Nanobody replacements against an HPt domain-containing protein

The target is an HPt domain-containing protein from Verrucomicrobiales.

Target sequence: MKEELLPMNPVNFAKMAHGDPAGLVEMAFDYFNETRRLMTGWMAMLEAGNFNRLRDDLHRCKGGASLFGLERIVSLLGDCESPHLLEKQGFDIAAFERELSAAEIAVVGMAEAVC

Starting nanobody, numbered sequentially along the chain: QVQLQESGGGLVQPGSSLRLSCAASGFTGEKYYLHWVRQAPGKGPEWVSIIDGENGATNYATSVKGRFSISRDNPSKTLYLQMNSLRPEDSAVYYCARSDRYYDSSSGRYRLLDYRGQGTQVTVSS

All structures and binding effects described here are predicted by computation, and none has been measured.

The first mutant, Glu54His in the binder's CDR2, has greatly reduced predicted binding. Glu54 lies against target Arg98, whereas the histidine version cannot be placed reliably on the target. Losing a negative charge beside the arginine may be the cause. The starting design remains the current lead.

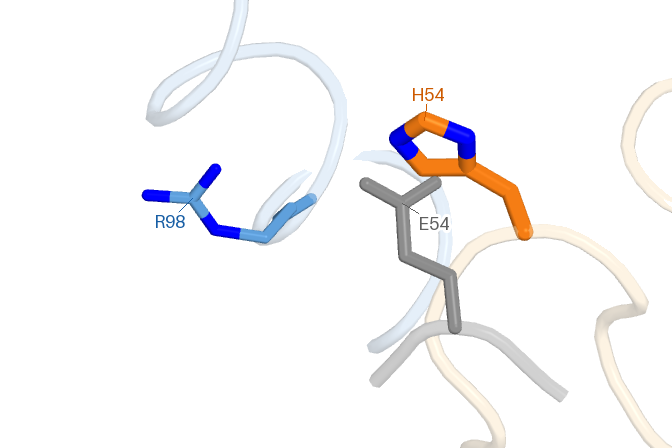
Glu54His beside target Arg98, with the old side chain in gray, the new one in orange and the target in blue. Dashes in these pictures mark polar contacts in a single prediction; some don't hold up in repeat predictions, and the text doesn't count them.

With Tyr33Thr in CDR1, predicted binding is sharply reduced. The tyrosine hydrogen bonds to target Arg36 and Glu104 and rests against target Ser101, Glu104 and Ile105. Threonine is probably too short to reach these partners, and no dependable complex emerges.

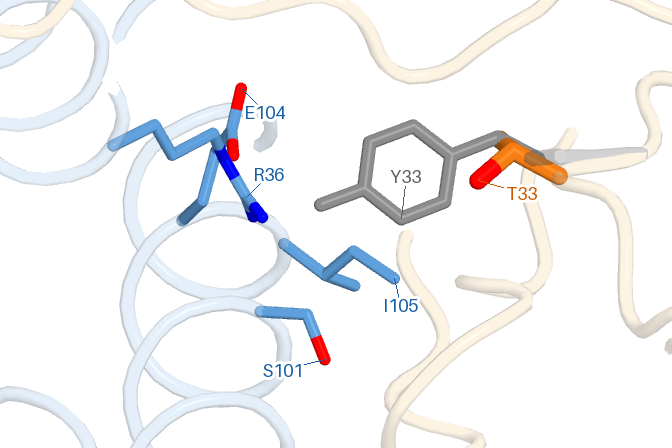
Tyr33Thr overlaid on the earlier pose, with target Arg36, Ser101, Glu104 and Ile105.

Predicted binding is greatly reduced by Leu113Ala in CDR3. The leucine has no consistent contact with the target, yet the mutant's placement becomes uncertain. The contacts do not explain this, though the leucine might support the shape of its own loop.

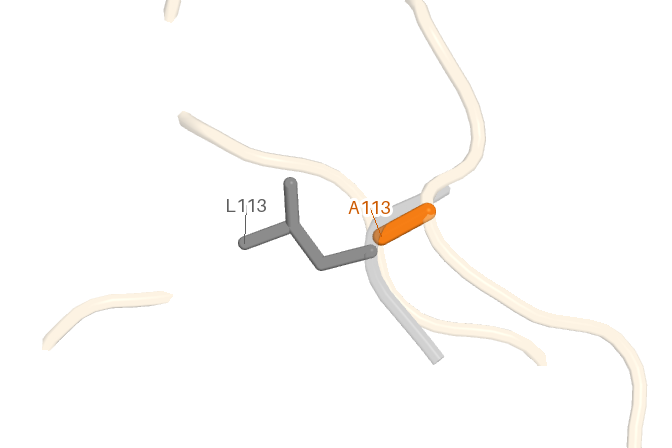
Leu113Ala, with no target residue near enough to draw.

Tyr103Trp in CDR3 greatly improves predicted binding. Both residues lie against target Phe29 and hydrogen bond through their backbone to target Asn33. Since the partners are the same, the gain may come from the larger indole ring covering the phenylalanine more fully. This mutant becomes the current lead.

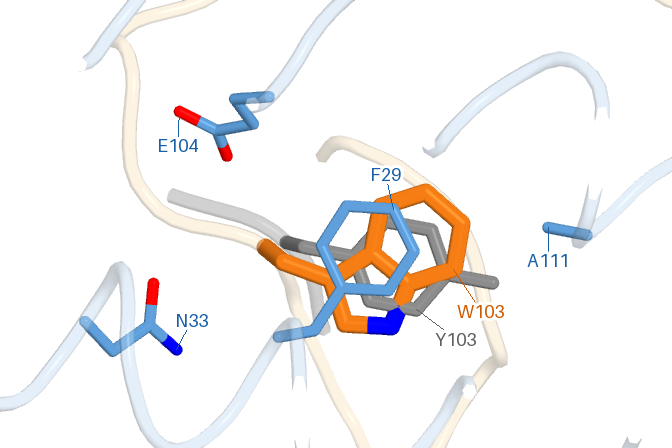
Tyr103Trp with target Phe29, Asn33, Glu104 and Ala111.

At the neighboring CDR3 position, Tyr102Phe reduces predicted binding. Either ring sits against target Asn33 and Arg36, so the contacts offer no clear reason. The tyrosine hydroxyl may simply suit these polar surroundings better, and the current lead keeps it.

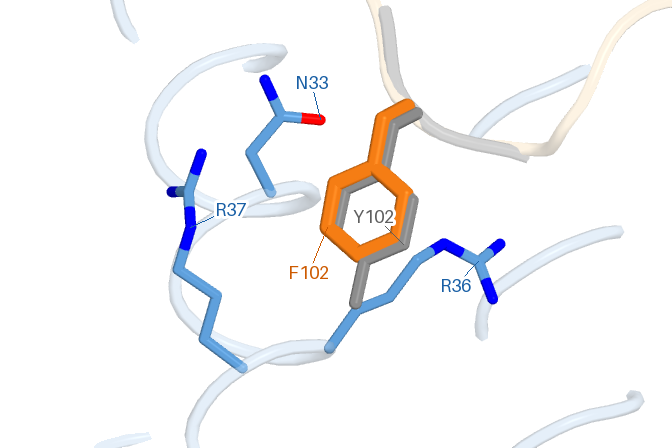
Tyr102Phe with target Asn33, Arg36 and Arg37.

The CDR1 replacement Tyr33Asn leaves predicted binding much reduced. Tyrosine bonds to target Arg36 and Glu104, while asparagine yields no trustworthy bound arrangement. Like threonine, it can form hydrogen bonds, which suggests that this position also needs the reach and flat surface of the ring.

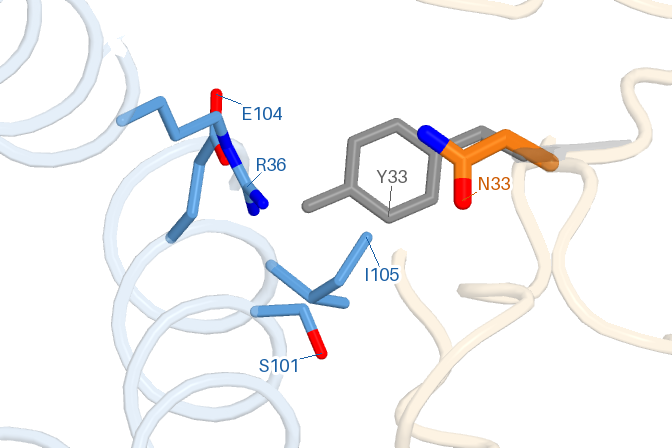
Tyr33Asn overlaid on the earlier pose, with target Arg36, Ser101, Glu104 and Ile105.

For Tyr110Thr in CDR3, predicted binding is strongly reduced. Tyr110 hydrogen bonds to target Glu104 and presses against both that residue and target Val108. The mutant has no well-defined position on the target, plausibly because a small side chain cannot span the acid and the nonpolar patch.

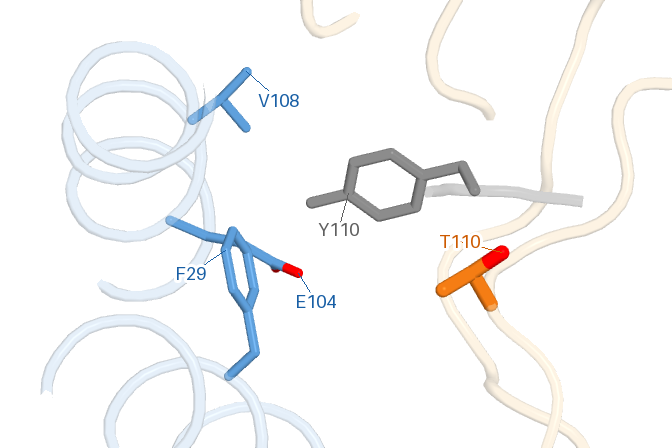
Tyr110Thr overlaid on the earlier pose, with target Phe29, Glu104 and Val108.

Ile50Pro in CDR2 greatly reduces predicted binding. The isoleucine makes a hydrophobic contact with target Ile105, and with proline the complex cannot be modelled reliably. Proline lacks a backbone NH and constrains the chain, so it may distort the strand as well as remove that contact.

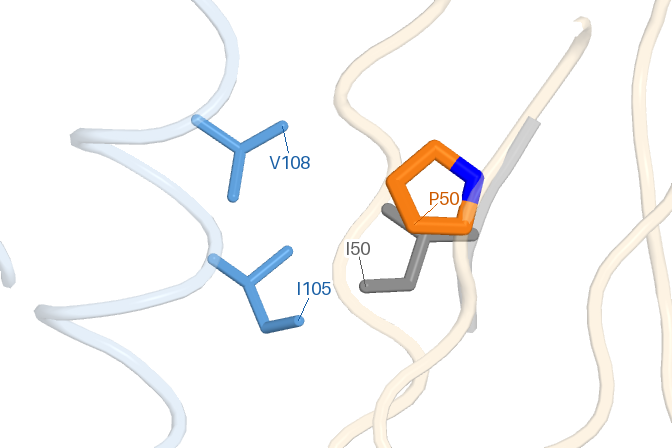
Ile50Pro overlaid on the earlier pose, with target Ile105 and Val108.

Predicted binding is much reduced in the CDR3 mutant Arg101Tyr. The binder's arginine forms a salt bridge with target Glu97. It also lies against target Arg36, despite their like charges, and bonds to it through the backbone. The tyrosine version has no reliable placement, suggesting that the salt bridge is worth more than any relief from repulsion.

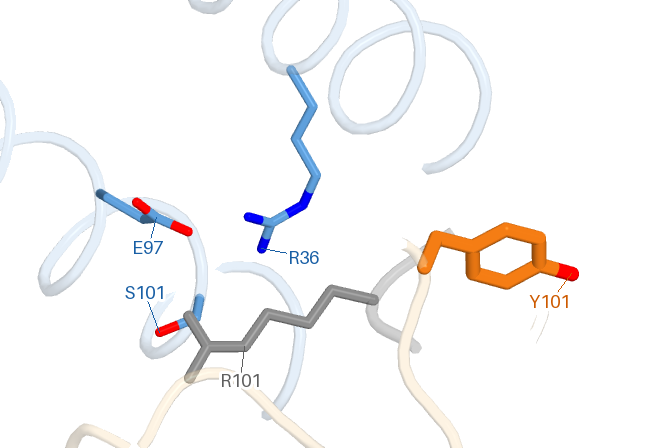
Arg101Tyr overlaid on the earlier pose, with target Arg36, Glu97 and Ser101.

With Asn55Trp in CDR2, predicted binding is improved. Asparagine hydrogen bonds to target Ser101 and the backbone of target Arg98, whereas tryptophan lies along the helix across Ala94, Glu97, Arg98 and Ser101. Elsewhere, binder Ser105 gains a hydrogen bond to target Asp30, and binder Tyr33 loses its contact with target Ser101. The broader packing appears to outweigh the lost bonds. The current lead now carries Asn55Trp along with Tyr103Trp.

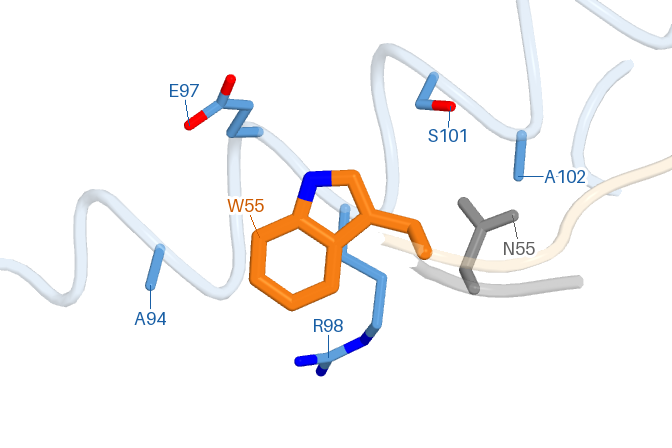
Asn55Trp with target Ala94, Glu97, Arg98, Ser101 and Ala102.

Trp103Ile in CDR3 sharply reduces predicted binding. Isoleucine keeps the contact with target Phe29 and the backbone bond to target Asn33, and it also touches target Glu104. Binder Trp47 gains a contact with target Gly109, while binder Tyr110 gains one with Phe29 but loses its hydrogen bond to Glu104. The added contacts seem a poor exchange for that bond and the broad aromatic face.

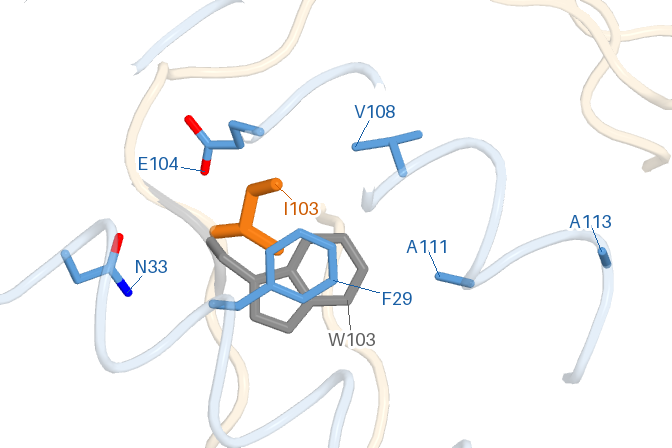
Trp103Ile among target residues including Phe29, Asn33 and Glu104.

The CDR3 mutant Gly108Phe shows reduced predicted binding. Glycine makes no lasting contact, while phenylalanine reaches target Val108 and the binder shifts. Binder Tyr110 loses both its bond to target Glu104 and its contact with Val108, and binder Ala57 leaves target Ile105. The added bulk probably displaces interactions more useful than the one it makes.

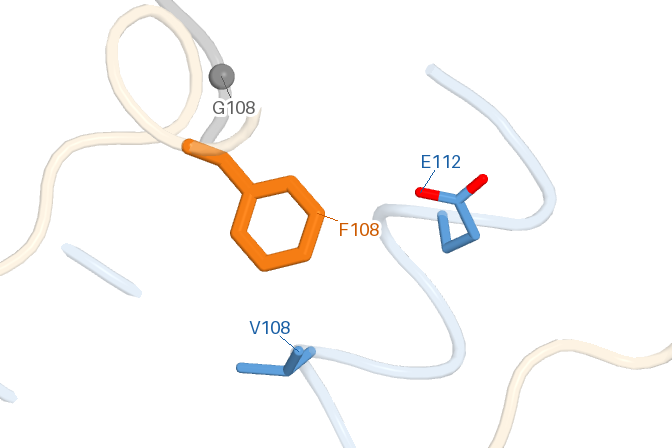
Gly108Phe with target Val108 and Glu112, the old binder overlaid on the new pose.

Predicted binding is greatly reduced by Tyr110Arg in CDR3. Tyrosine bonds to target Glu104 and touches target Val108. Arginine could in principle pair with the glutamate, but it finds no stable partner. The binder shifts, so its Arg101 no longer rests on target Arg36 and its Tyr102 leaves target Asn33 and Arg36. Together with the threonine result, this points to a need for a hydroxyl held on a rigid ring.

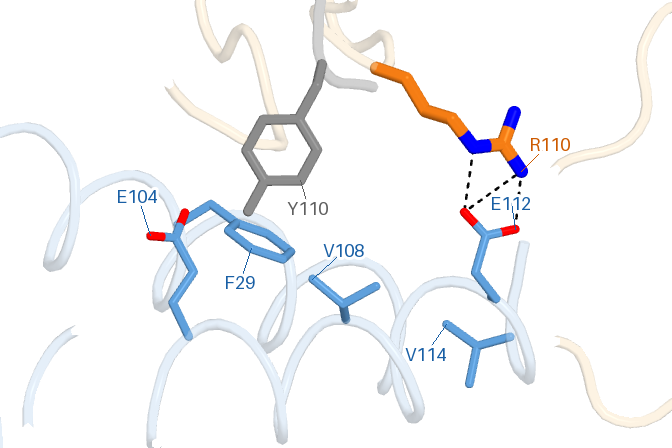
Tyr110Arg among target residues including Phe29, Glu104 and Val108.

Ser105Thr in CDR3 leaves predicted binding essentially unchanged. Serine hydrogen bonds to target Asp30, while threonine only grazes target Asp30 and Asn33. That bond therefore seems to contribute little. The current lead retains serine.

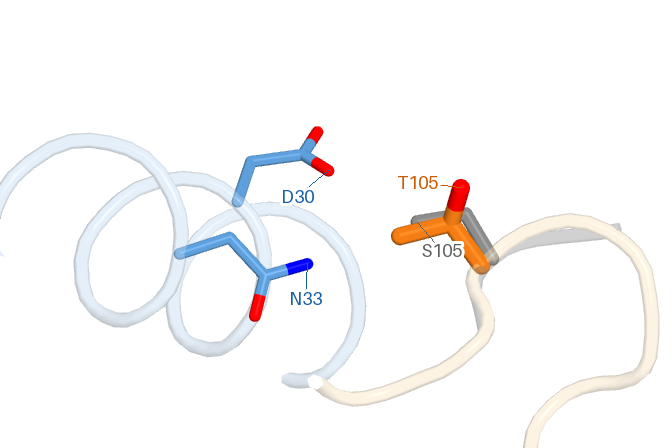
Ser105Thr with target Asp30 and Asn33.

With Tyr102Ser in CDR3, predicted binding is strongly reduced. The tyrosine lies against target Asn33 and Arg36, but serine just brushes Asn33. Phenylalanine costs less at this position, although in an earlier design, so the ring probably matters most and the hydroxyl adds to it.

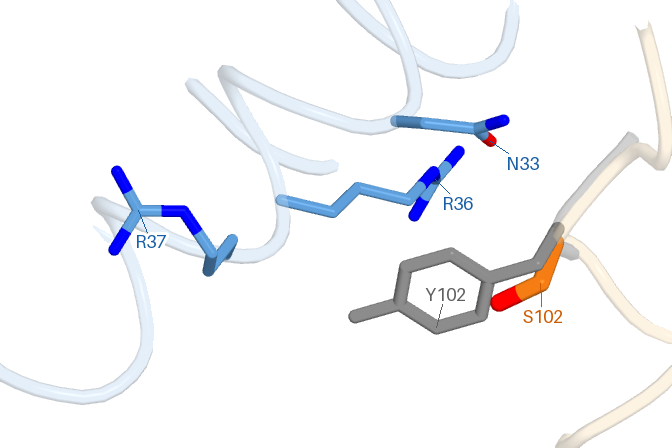
Tyr102Ser with target Asn33, Arg36 and Arg37.

The replacement Trp103Arg in CDR3 greatly reduces predicted binding. Arginine preserves the contact with target Phe29 and the backbone bond to target Asn33, and it adds a salt bridge to target Glu26. Binder Trp47 picks up target Gly109, and binder Ser105 loses its bond to target Asp30. As that bond appears dispensable, the likelier cause is that a flexible, charged chain covers Phe29 less well than an indole.

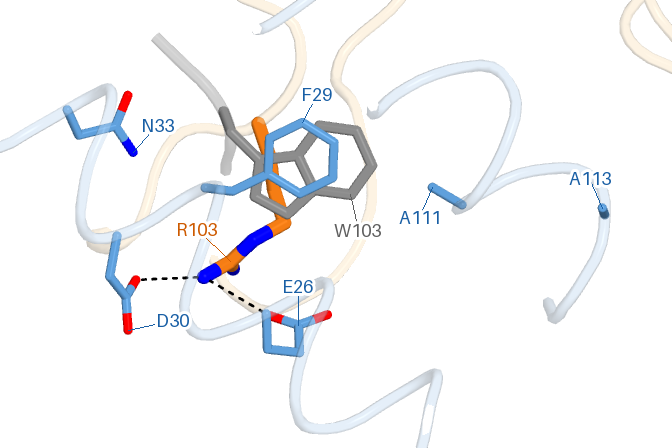
Trp103Arg among target residues including Glu26, Phe29, Asp30 and Asn33.

For Trp55Asp in CDR2, predicted binding is much reduced. The tryptophan's packing across target Ala94, Glu97, Arg98 and Ser101 disappears, aspartate makes no persistent contact, and the binder adopts a different pose. Because the similarly sized asparagine does engage this helix, repulsion from target Glu97 may add to the cost of losing the ring.

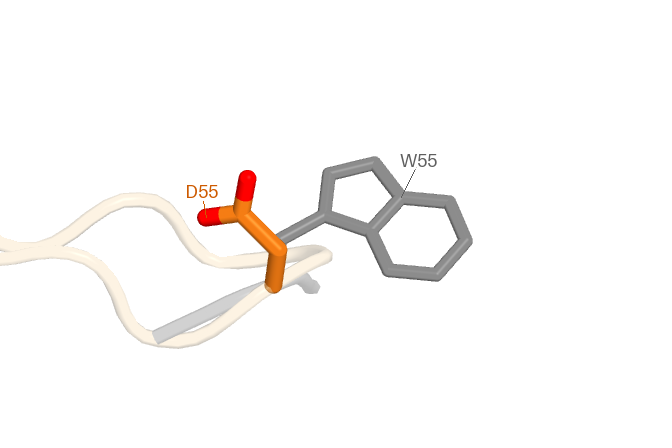
Trp55Asp, with the old binder overlaid on the new pose and no target residue near enough to draw.

The best design overall combines Asn55Trp and Tyr103Trp. Its predicted binding is greatly improved over the start, and its interface is modelled with confidence.

Final sequence: QVQLQESGGGLVQPGSSLRLSCAASGFTGEKYYLHWVRQAPGKGPEWVSIIDGEWGATNYATSVKGRFSISRDNPSKTLYLQMNSLRPEDSAVYYCARSDRYWDSSSGRYRLLDYRGQGTQVTVSS

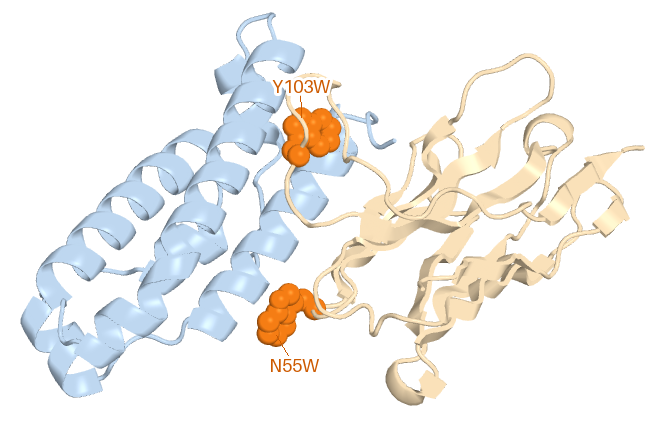
The whole final complex, with the target in pale blue, the binder in pale orange and the Asn55Trp and Tyr103Trp side chains as orange spheres.

Against this target, the predictions favor large aromatic side chains laid on its helices: tryptophan at binder position 103 over target Phe29, and tryptophan at 55 across target Ala94, Glu97, Arg98 and Ser101. They favor tyrosine at binder positions 33 and 110, where packing is combined with hydrogen bonds to target Glu104, and at 102, against target Asn33 and Arg36. Binder Arg101 supplies a charge partner for target Glu97, and binder Ile50 a hydrophobic partner for target Ile105. Binder Glu54 and Leu113 are also best kept, though each rests on a single replacement and the reasons are less clear. Position 105 accepts serine or threonine.

The predictions disfavor exchanging the interface rings for small, aliphatic or charged side chains, placing proline at binder position 50, and adding bulk at 108. A new contact or salt bridge is not expected to help when it costs aromatic packing or the bond from binder Tyr110 to target Glu104.